# Shaping a nanobody against a YetF domain

A phenylalanine on a beta strand, bordered by acidic and polar side chains, marks the site studied here. The target is a YetF domain-containing protein from Bacillales, possibly just one domain of it, and the binder is a 119-residue nanobody.

Target sequence: MPSKGVSVPVTLIRDGEVLWEEIIDMGFNESLLKSQLNTQNIIDYKDVFIAEWLQGDGLFLQLFKN

Starting nanobody: QVQLVESGGGLVQAGGSLRLSCAASGITLSTGVVGWYRQAPGKERELVAGIASSDGYIYYADSVKGRFTISRDNAKNTVYLQMNSLKPEDTAVYYCAANKRSAPIRNYWGQGTQVTVSS

A model of the two together, with the target as the first chain:
């Protein structure tokens, strides 16, 4: 049995589409999402295959072209 | 230290099959997003198949749908790409890639494995 307090990743972008319900449910906003993507030089959501957020760890990111 | 090692490439005739492997150390593939990319000469490196850990979502590029299958073996920390019905246009260096979940977020790449499909 896993211990208490283990966070699970939340998918924020899939196939170039932002999952806005997840952004809102996490208490994020577009400004914060853009800030996190900009640290990796990503401007256009359509370039992103998958973005996943894990509280305490940050954004996990894969692009369609790299 | 993170290391991704691709293997299984080679020369094969059109219509043939190859199975690529991506073995990882220093990073757990079952908890991240893993992608197979390919780069043909003079072209950008492009995602051909990917698998997400959070919900098991699987992506295939249109050019490989129905011919390529991505899978993983969590016990071996290894991701595979089964390539069937190979065509000359599949000729490329194939790379696996994964991101580490800790800050700073980094893309890790293997050295690549050459796939050459002759007609």
């Amino acid at each position: 049995m896993p211990s208490k307090g283990v966070s699970v990743p939340v998918t924020l972008i899939r196939d170039g589409e932002v999952l806005w319900e997840e952004i809102i449910d996490m208490g994020f906003n577009e400004s914060l999402l853009k800030s996190q993507l900009n640290t990796q030089n990503i401007i256009d959501y359509k370039d992103v295959f998958i973005a996943e957020w894990l509280q305490g760890d940050g954004l996990f990111l894969q692009l369609f072209k790299n | 230290q993170v290391q991704l090692v691709e293997s299984g490439g080679g020369l094969v005739q059109a219509g043939g099959s190859l199975r690529l492997s991506c073995a990882a150390s220093g990073i757990t593939l079952s908890t991240g997003v893993v992608g197979w990319y390919r780069q043909a000469p003079g072209k950008e490196r492009e995602l051909v198949a990917g698998i997400a850990s959070s919900d098991g979502y699987i992506y295939y590029a249109d050019s490989v749908k129905g011919r390529f299958t991505i899978s993983r073996d969590n016990a071996k920390n290894t991701v595979y790409l089964q390539m069937n019905s190979l065509k000359p246009e599949d000729t490329a260096v194939y790379y696996c890639a994964a991101n580490k979940r800790s800050a700073p977020i980094r893309n890790y790449w293997g050295q690549g494995t050459q796939v050459t499909v002759s007609s």

All structures and binding outcomes here are computed predictions, not measurements. Numbering runs sequentially along each chain, without an antibody numbering scheme.

That phenylalanine, the target's Phe60, faces the binder's CDR1 and CDR3 loops. CDR2 lies against the target's Thr11, Arg14, Asp15 and Phe49, while the binder's framework forms backbone hydrogen bonds with target residues Leu63, Phe64 and Asn66.

All mutations are in the binder. Each variant is built from and compared with the best design so far, and its mutations carry forward only if it takes that place.

## 1. I51F and S53E

In CDR2, Ile51 grazes the target's Phe49, and Ser53 its Glu52. Do I51F and S53E push affinity up or down?

Prediction: Neither direction, it seems. Phe51 still only grazes Phe49, and Glu53 finds no lasting partner. CDR3 gains some contacts, without net benefit. Both positions probably lie at the margin of the interface.

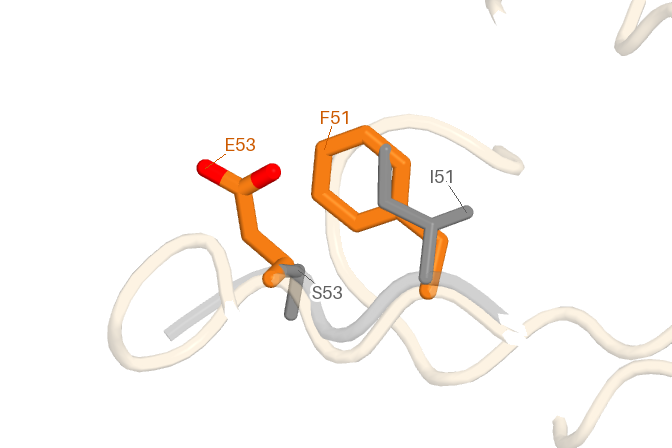
S53E and I51F, with no target residue near enough to draw; throughout the close-ups, old side chains are gray, new ones orange and target residues blue. Throughout, dashed lines are the polar contacts of just the one model drawn; the text follows the consensus of the predictions, so the two can differ.

## 2. D55I and I105T

Asp55 in CDR2 forms a salt bridge with the target's Arg14, and Ile105 in CDR3 rests against its Leu59 and Phe60. Do D55I and I105T improve binding?

Prediction: Yes, binding goes up, and this becomes the best design so far. Ile55 lies against the target's Thr11 and Arg14, whose side chains both offer nonpolar carbon. Thr105 keeps the Phe60 contact and adds a backbone hydrogen bond to the target's Asp57. Either mutation could be responsible.

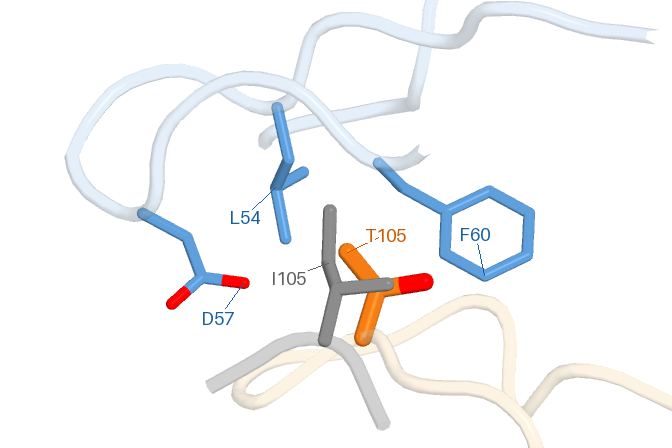
I105T beside target Leu54, Asp57 and Phe60.

## 3. I55V and R101K

Ile55 covers the target's Thr11 and Arg14. Arg101 in CDR3 touches its Pro9 and forms a salt bridge with its Glu52. Are I55V and R101K a help, a hindrance or neither?

Prediction: A hindrance. The shorter Val55 misses Arg14, Lys101 holds no stable contact, and Thr105 loses its backbone bond to the target's Asp57. Keeping the charge does not keep the salt bridge, perhaps because arginine's reach and flat tip matter.

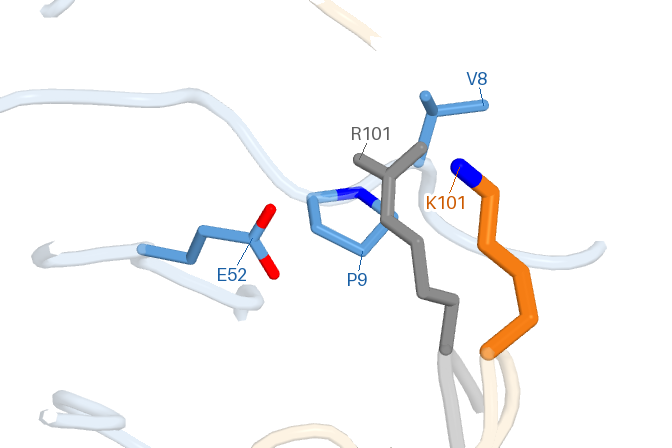
R101K near target Val8, Pro9 and Glu52.

## 4. I55L and R106Y

Ile55 meets the target's Thr11 and Arg14, while Arg106 in CDR3 only brushes its Phe60. Which way do I55L and R106Y move affinity?

Prediction: Sharply down. The modelled complex is too uncertain for its contacts to be read, so the cause remains open.

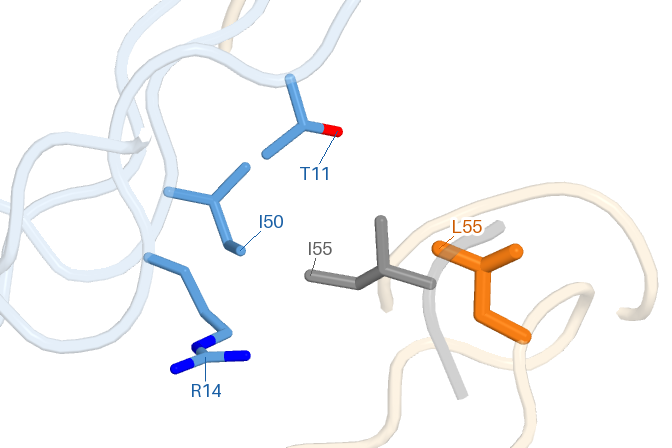
I55L placed on the earlier design's pose, with target Thr11, Arg14 and Ile50.

## 5. A97S and A103R

In CDR3, Ala97 lightly touches the target's Gln62, and Ala103 its Leu54 and Asp57. Do A97S and A103R make a better binder?

Prediction: Yes, much better, and this is now the best design so far. Ser97 hydrogen-bonds to Gln62, as does the framework's Tyr37. Arg103 lies against the target's Gly56, whose lack of a side chain leaves its backbone accessible, and hydrogen-bonds to that backbone. Both mutations turn slight contacts into polar bonds, a plausible source of the gain.

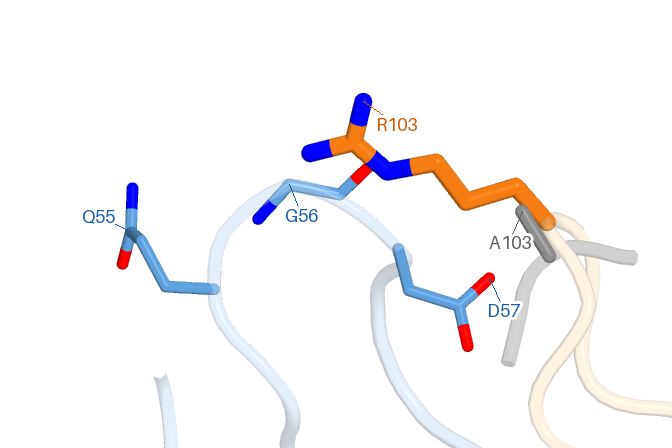
A103R beside target Gln55, Gly56 and Asp57.

## 6. Y59H and N107P

Tyr59 in CDR2 rests against the target's Asp15, Phe49 and Phe64. Asn107 in CDR3 touches its Phe60 and hydrogen-bonds to its Gln62. What is the verdict on Y59H and N107P?

Prediction: They hinder binding. His59 keeps the aromatic contacts and bonds to Asp15. Pro107 stays against Phe60 but loses the Gln62 bond, and Thr105 no longer bonds to the target's Asp57. Proline's rigid backbone may distort CDR3.

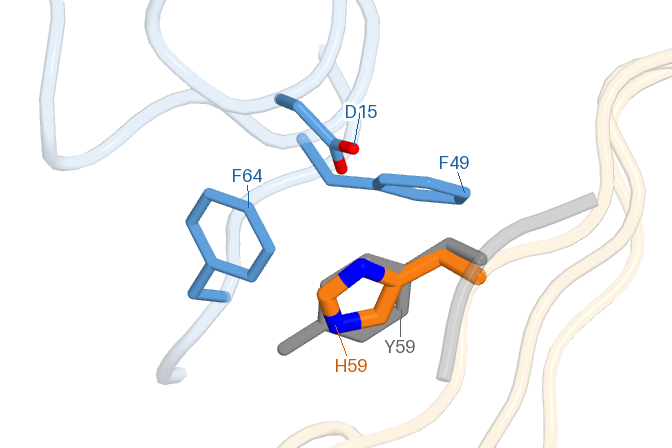
Y59H among target Asp15, Phe49 and Phe64.

## 7. I55Q and S97R

Ile55 sits against the target's Thr11 and Arg14, and Ser97 bonds to its Gln62. Do I55Q and S97R raise or lower affinity?

Prediction: They lower it greatly. Gln55 keeps both neighbours and even hydrogen-bonds to them. Arg97, however, makes only glancing contacts, and neither it nor Tyr37 bonds to Gln62. Arginine may be too large for this position.

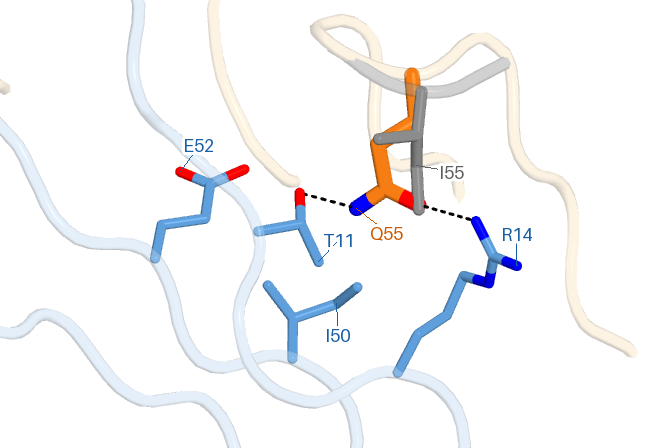
I55Q with target Thr11, Arg14, Ile50 and Glu52.

## 8. S97D and T105Y

Ser97 bonds to the target's Gln62, while Thr105 bonds to its Asp57 and touches its Phe60. Does binding improve with S97D and T105Y?

Prediction: No, it is far worse. Tyr105 spreads across the target's Leu54, Asp57 and Phe60 but gives up the backbone bond to Asp57. Asp97 scarcely engages Gln62, and the binder's Val33 leaves Phe60. A new salt bridge from Arg103 to Asp57 apparently cannot compensate.

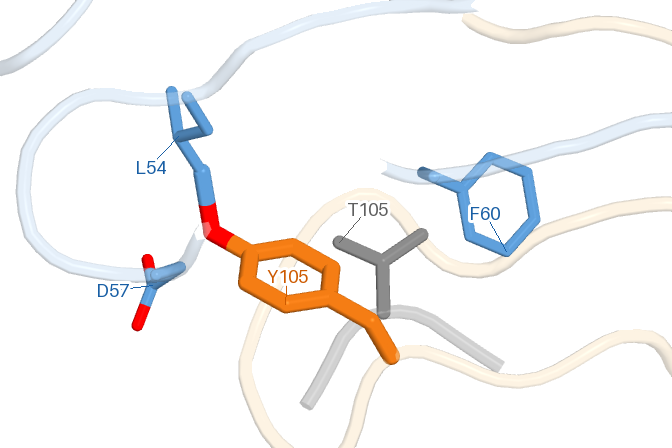
T105Y against target Leu54, Asp57 and Phe60.

## 9. Y57D and Y59F

In CDR2, Tyr57 lies against the target's Arg14, Asp15 and Phe49 and hydrogen-bonds to Asp15. Tyr59 meets its Asp15, Phe49 and Phe64. Do Y57D and Y59F help or hinder?

Prediction: They hinder severely, and no reliable binding arrangement emerges. One possible cause is that Asp57 in the binder replaces a ring with a negative charge near the target's acidic Asp15.

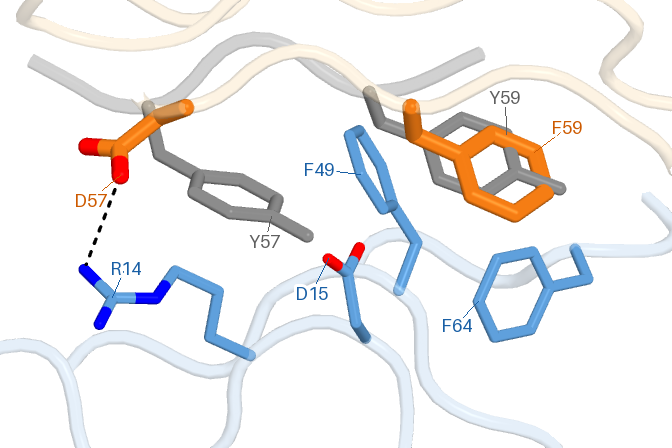
Y59F and Y57D with target Arg14, Asp15, Phe49 and Phe64.

## 10. I51G and S54Y

Ile51 has no lasting target contact here, while Ser54 in CDR2 hydrogen-bonds to the target's Thr11 and Glu52. Does affinity rise or fall with I51G and S54Y?

Prediction: Neither, it seems. Gly51 just grazes the target's Phe49, and Tyr54 keeps only the Glu52 bond. The binder's Asn99 also bonds to Glu52, which may offset some packing lost elsewhere.

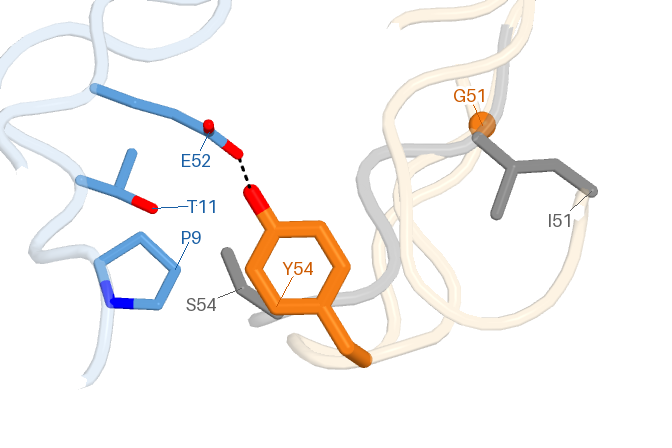
S54Y and I51G near target Pro9, Thr11 and Glu52.

## 11. I55M and Y57F

Ile55 touches the target's Thr11 and Arg14, and Tyr57 its Arg14, Asp15 and Phe49, with a hydrogen bond to Asp15. Do I55M and Y57F strengthen binding?

Prediction: No, they weaken it greatly. Both new residues keep the same neighbours, but Phe57 has no hydroxyl to bond with Asp15. That loss may matter, although Met55 could contribute, as could lost contacts at the binder's Val33 and Tyr59.

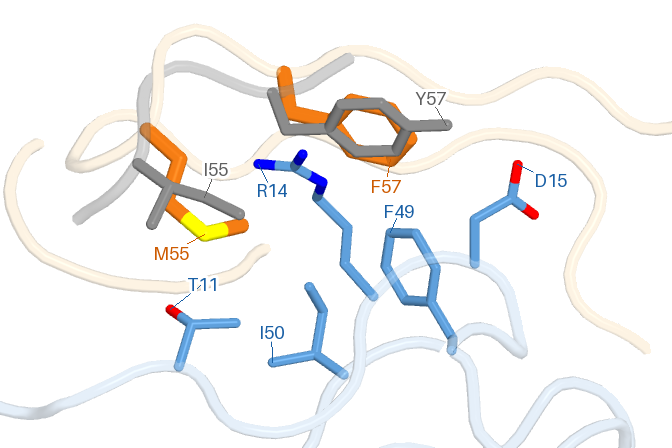
Y57F and I55M with target Thr11, Arg14, Asp15, Phe49 and Ile50.

## 12. S97K and R101S

Ser97 bonds to the target's Gln62. Arg101 lies along its Pro9 and Leu54 and pairs with its Glu52. Are S97K and R101S a help, a hindrance or neither?

Prediction: A major hindrance, leaving no trustworthy model of the complex. Lysine may crowd position 97, and serine at 101 cannot form a salt bridge.

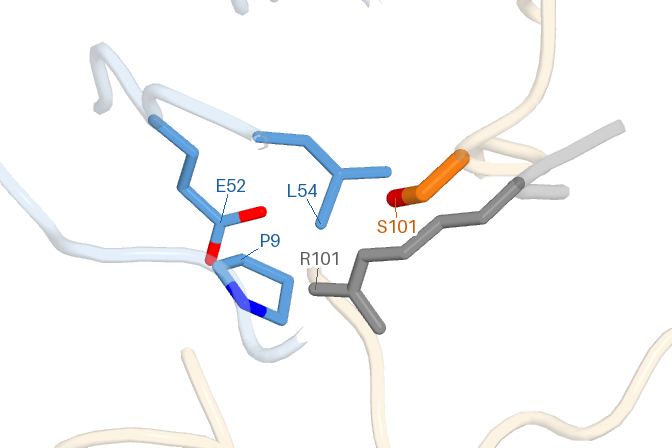
R101S near target Pro9, Glu52 and Leu54.

## 13. R103Y and P104V

Arg103 lies against the target's Gly56 and bonds to its backbone, while Pro104 in CDR3 brushes its Asp57. Where do R103Y and P104V send affinity?

Prediction: Down. Tyr103 only skims Gly56 and Asp57, and Val104 remains peripheral. The lost hydrogen bond is a likely cause, though removing proline may also loosen the loop.

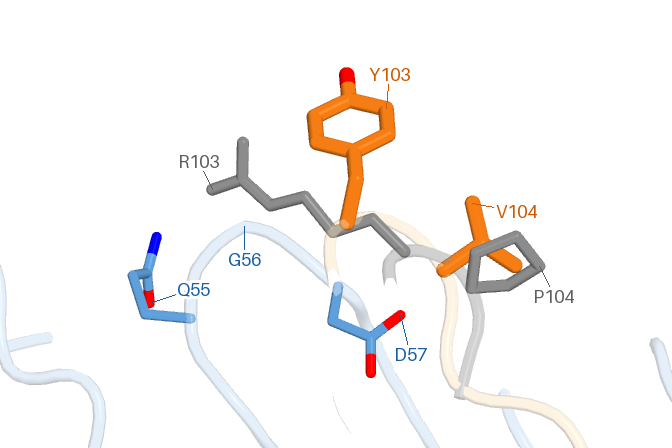
R103Y and P104V beside target Gln55, Gly56 and Asp57.

## 14. S54K and Y57H

Ser54 bonds to the target's Thr11 and Glu52. Tyr57 touches its Arg14 and Phe49 and bonds to its Asp15. Do S54K and Y57H improve binding?

Prediction: Yes, binding goes up, making this the best design so far. Lys54 trades serine's bonds for contact with the target's Pro9. His57 leaves Phe49 but stays against Arg14 and keeps the Asp15 bond. The contacts do not explain the gain, though lysine's charge may suit the nearby Glu52.

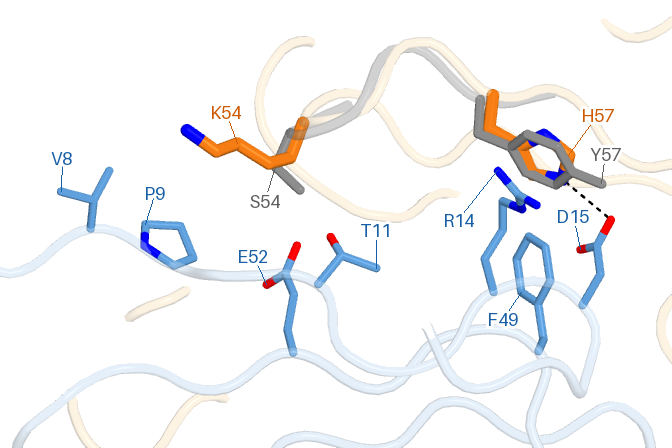
Y57H and S54K with target residues including Pro9, Arg14, Asp15 and Glu52.

## 15. K54I and I55Y

Lys54 rests against the target's Pro9, and Ile55 against its Thr11 and Arg14. What is the verdict on K54I and I55Y?

Prediction: A hindrance. Both new residues touch the target's Pro2, and Tyr55 bonds to the backbone of Pro9. These contacts near the start of the target chain seem a poor exchange for those with Thr11 and Arg14.

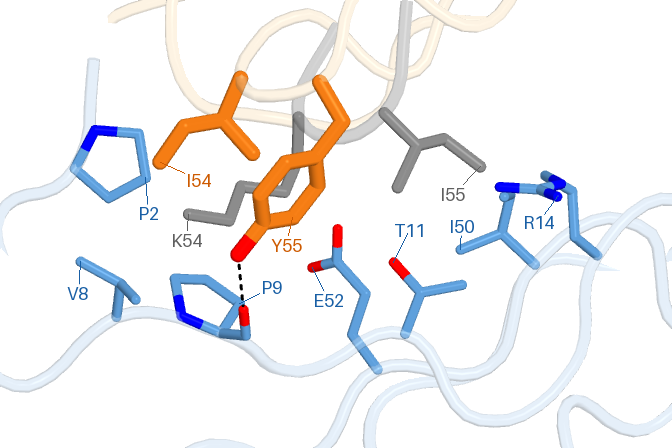
I55Y and K54I with target residues including Pro2, Pro9, Thr11 and Arg14.

## 16. R103Y and N107Y

Arg103 bonds to the backbone of the target's Gly56, while Asn107 touches its Phe60 and bonds to its Gln62. Do R103Y and N107Y push affinity up or down?

Prediction: Far down. Tyr103 hardly reaches the target, and Tyr107 bonds instead to the backbone of the target's Leu61. The binder shifts, breaking the bonds from Ser97 to Gln62 and from Thr105 to the target's Asp57. The fall exceeds that in variant 13, which shares R103Y, suggesting that bulk at 107 adds to the damage.

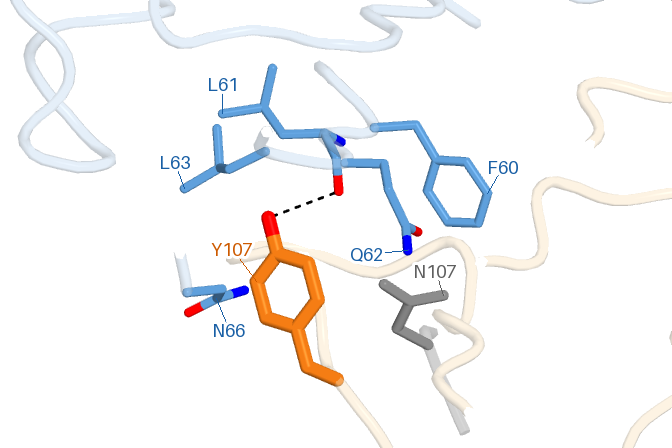
N107Y with target Phe60, Leu61, Gln62, Leu63 and Asn66.

## 17. S97N and R101F

Ser97 bonds to the target's Gln62, and Arg101 spans its Pro9, Leu54 and Glu52. Do S97N and R101F make a better binder?

Prediction: No, it binds worse. Asn97 keeps the Gln62 bond, but Tyr37 loses its own. Phe101 touches the same residues as arginine without the salt bridge, suggesting that packing alone is not enough there.

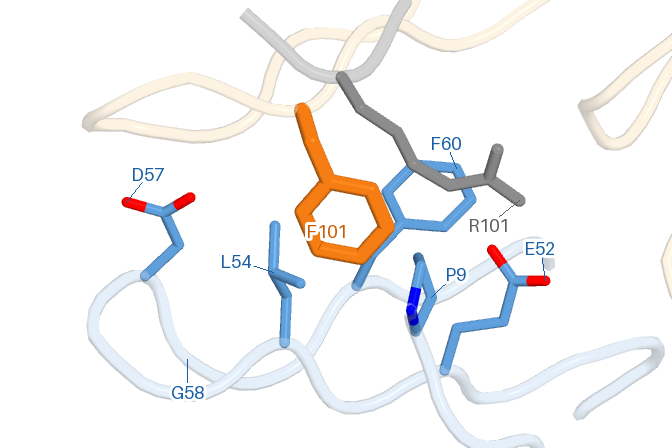
R101F with target residues including Pro9, Glu52, Leu54 and Phe60.

## 18. V33D and R101T

Val33 in CDR1 nestles among the target's Phe49, Ile50, Phe60 and Gln62, and Arg101 pairs with its Glu52. Do V33D and R101T help or hinder?

Prediction: They hinder badly, and the binder's placement becomes uncertain. Burying aspartate in a largely hydrophobic patch is probably costly, and threonine cannot replace the salt bridge.

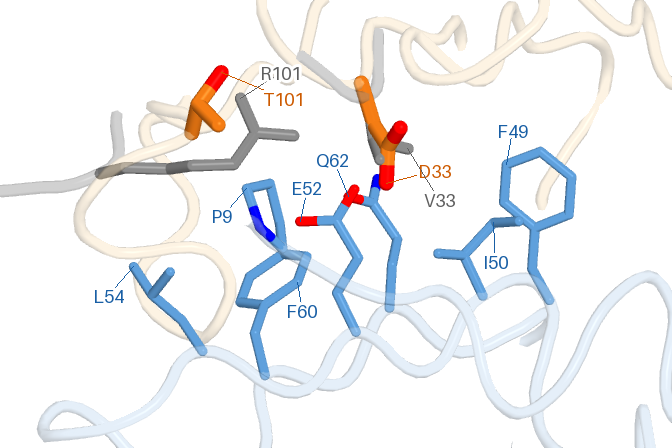
V33D and R101T placed on the earlier design's pose, with target residues including Phe49, Ile50, Glu52 and Phe60.

## 19. T105V and N107D

Thr105 and Asn107 both touch the target's Phe60, and they bond to its Asp57 and Gln62 respectively. Which way do T105V and N107D move affinity?

Prediction: Steeply down. Val105 keeps Phe60 but makes no bond to Asp57. Asp107 leaves Phe60 and Gln62, and Tyr37 loses its Gln62 bond too. Both mutations preserve shape while removing a hydrogen-bond donor, which points to the importance of those polar groups.

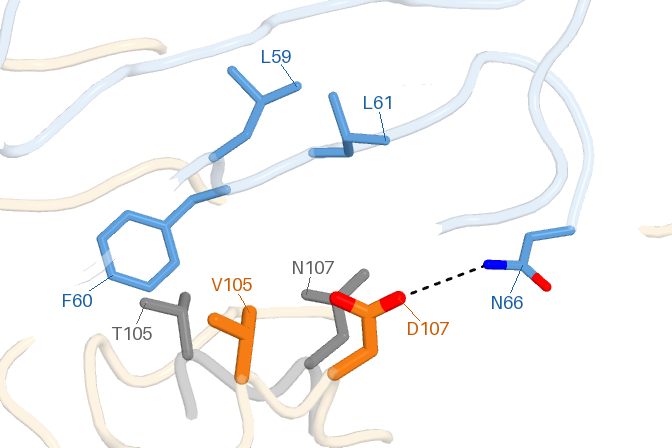
T105V and N107D with target Leu59, Phe60, Leu61 and Asn66.

## The resulting design

The best design overall is variant 14, carrying S54K, D55I, Y57H, A97S, A103R and I105T. Its interface is modelled with confidence, and it is predicted to bind far better than the starting nanobody.

Final sequence: QVQLVESGGGLVQAGGSLRLSCAASGITLSTGVVGWYRQAPGKERELVAGIASKIGHIYYADSVKGRFTISRDNAKNTVYLQMNSLKPEDTAVYYCSANKRSRPTRNYWGQGTQVTVSS

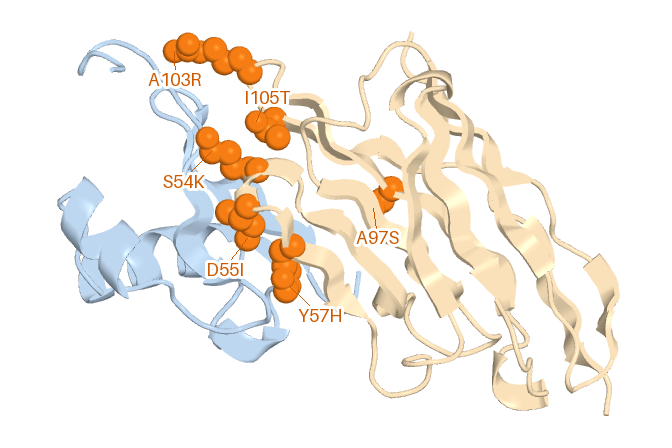
The whole final complex, with the target pale blue, the binder pale orange and side chains that differ from the start as orange spheres.

## What this target wants

Mutations come in pairs throughout, so each single-position preference is an inference.

The predictions favor a hydrophobic centre surrounded by well-placed polar groups. The binder's Val33, Leu47 and Tyr59 cover the patch formed by the target's Phe49, Ile50, Phe60 and Phe64, beside the framework's backbone bonds.

In CDR3, they favor a small serine at 97 and asparagine at 107, joining Tyr37 around the target's Gln62. Threonine at 105 serves both the target's Asp57 and Phe60. Arginine is preferred at 101 for the target's Glu52, and at 103 for its Gly56 backbone.

In CDR2, they favor isoleucine at 55 against the target's Thr11 and Arg14, and a ring at 57 that can hydrogen-bond to its Asp15. Lysine at 54 with histidine at 57 does best, while position 51 appears tolerant.

The predictions argue against a charge at 33, larger or charged residues at 97, replacing Arg101 or Arg103, and removing the hydrogen-bond donors at 57, 105 or 107.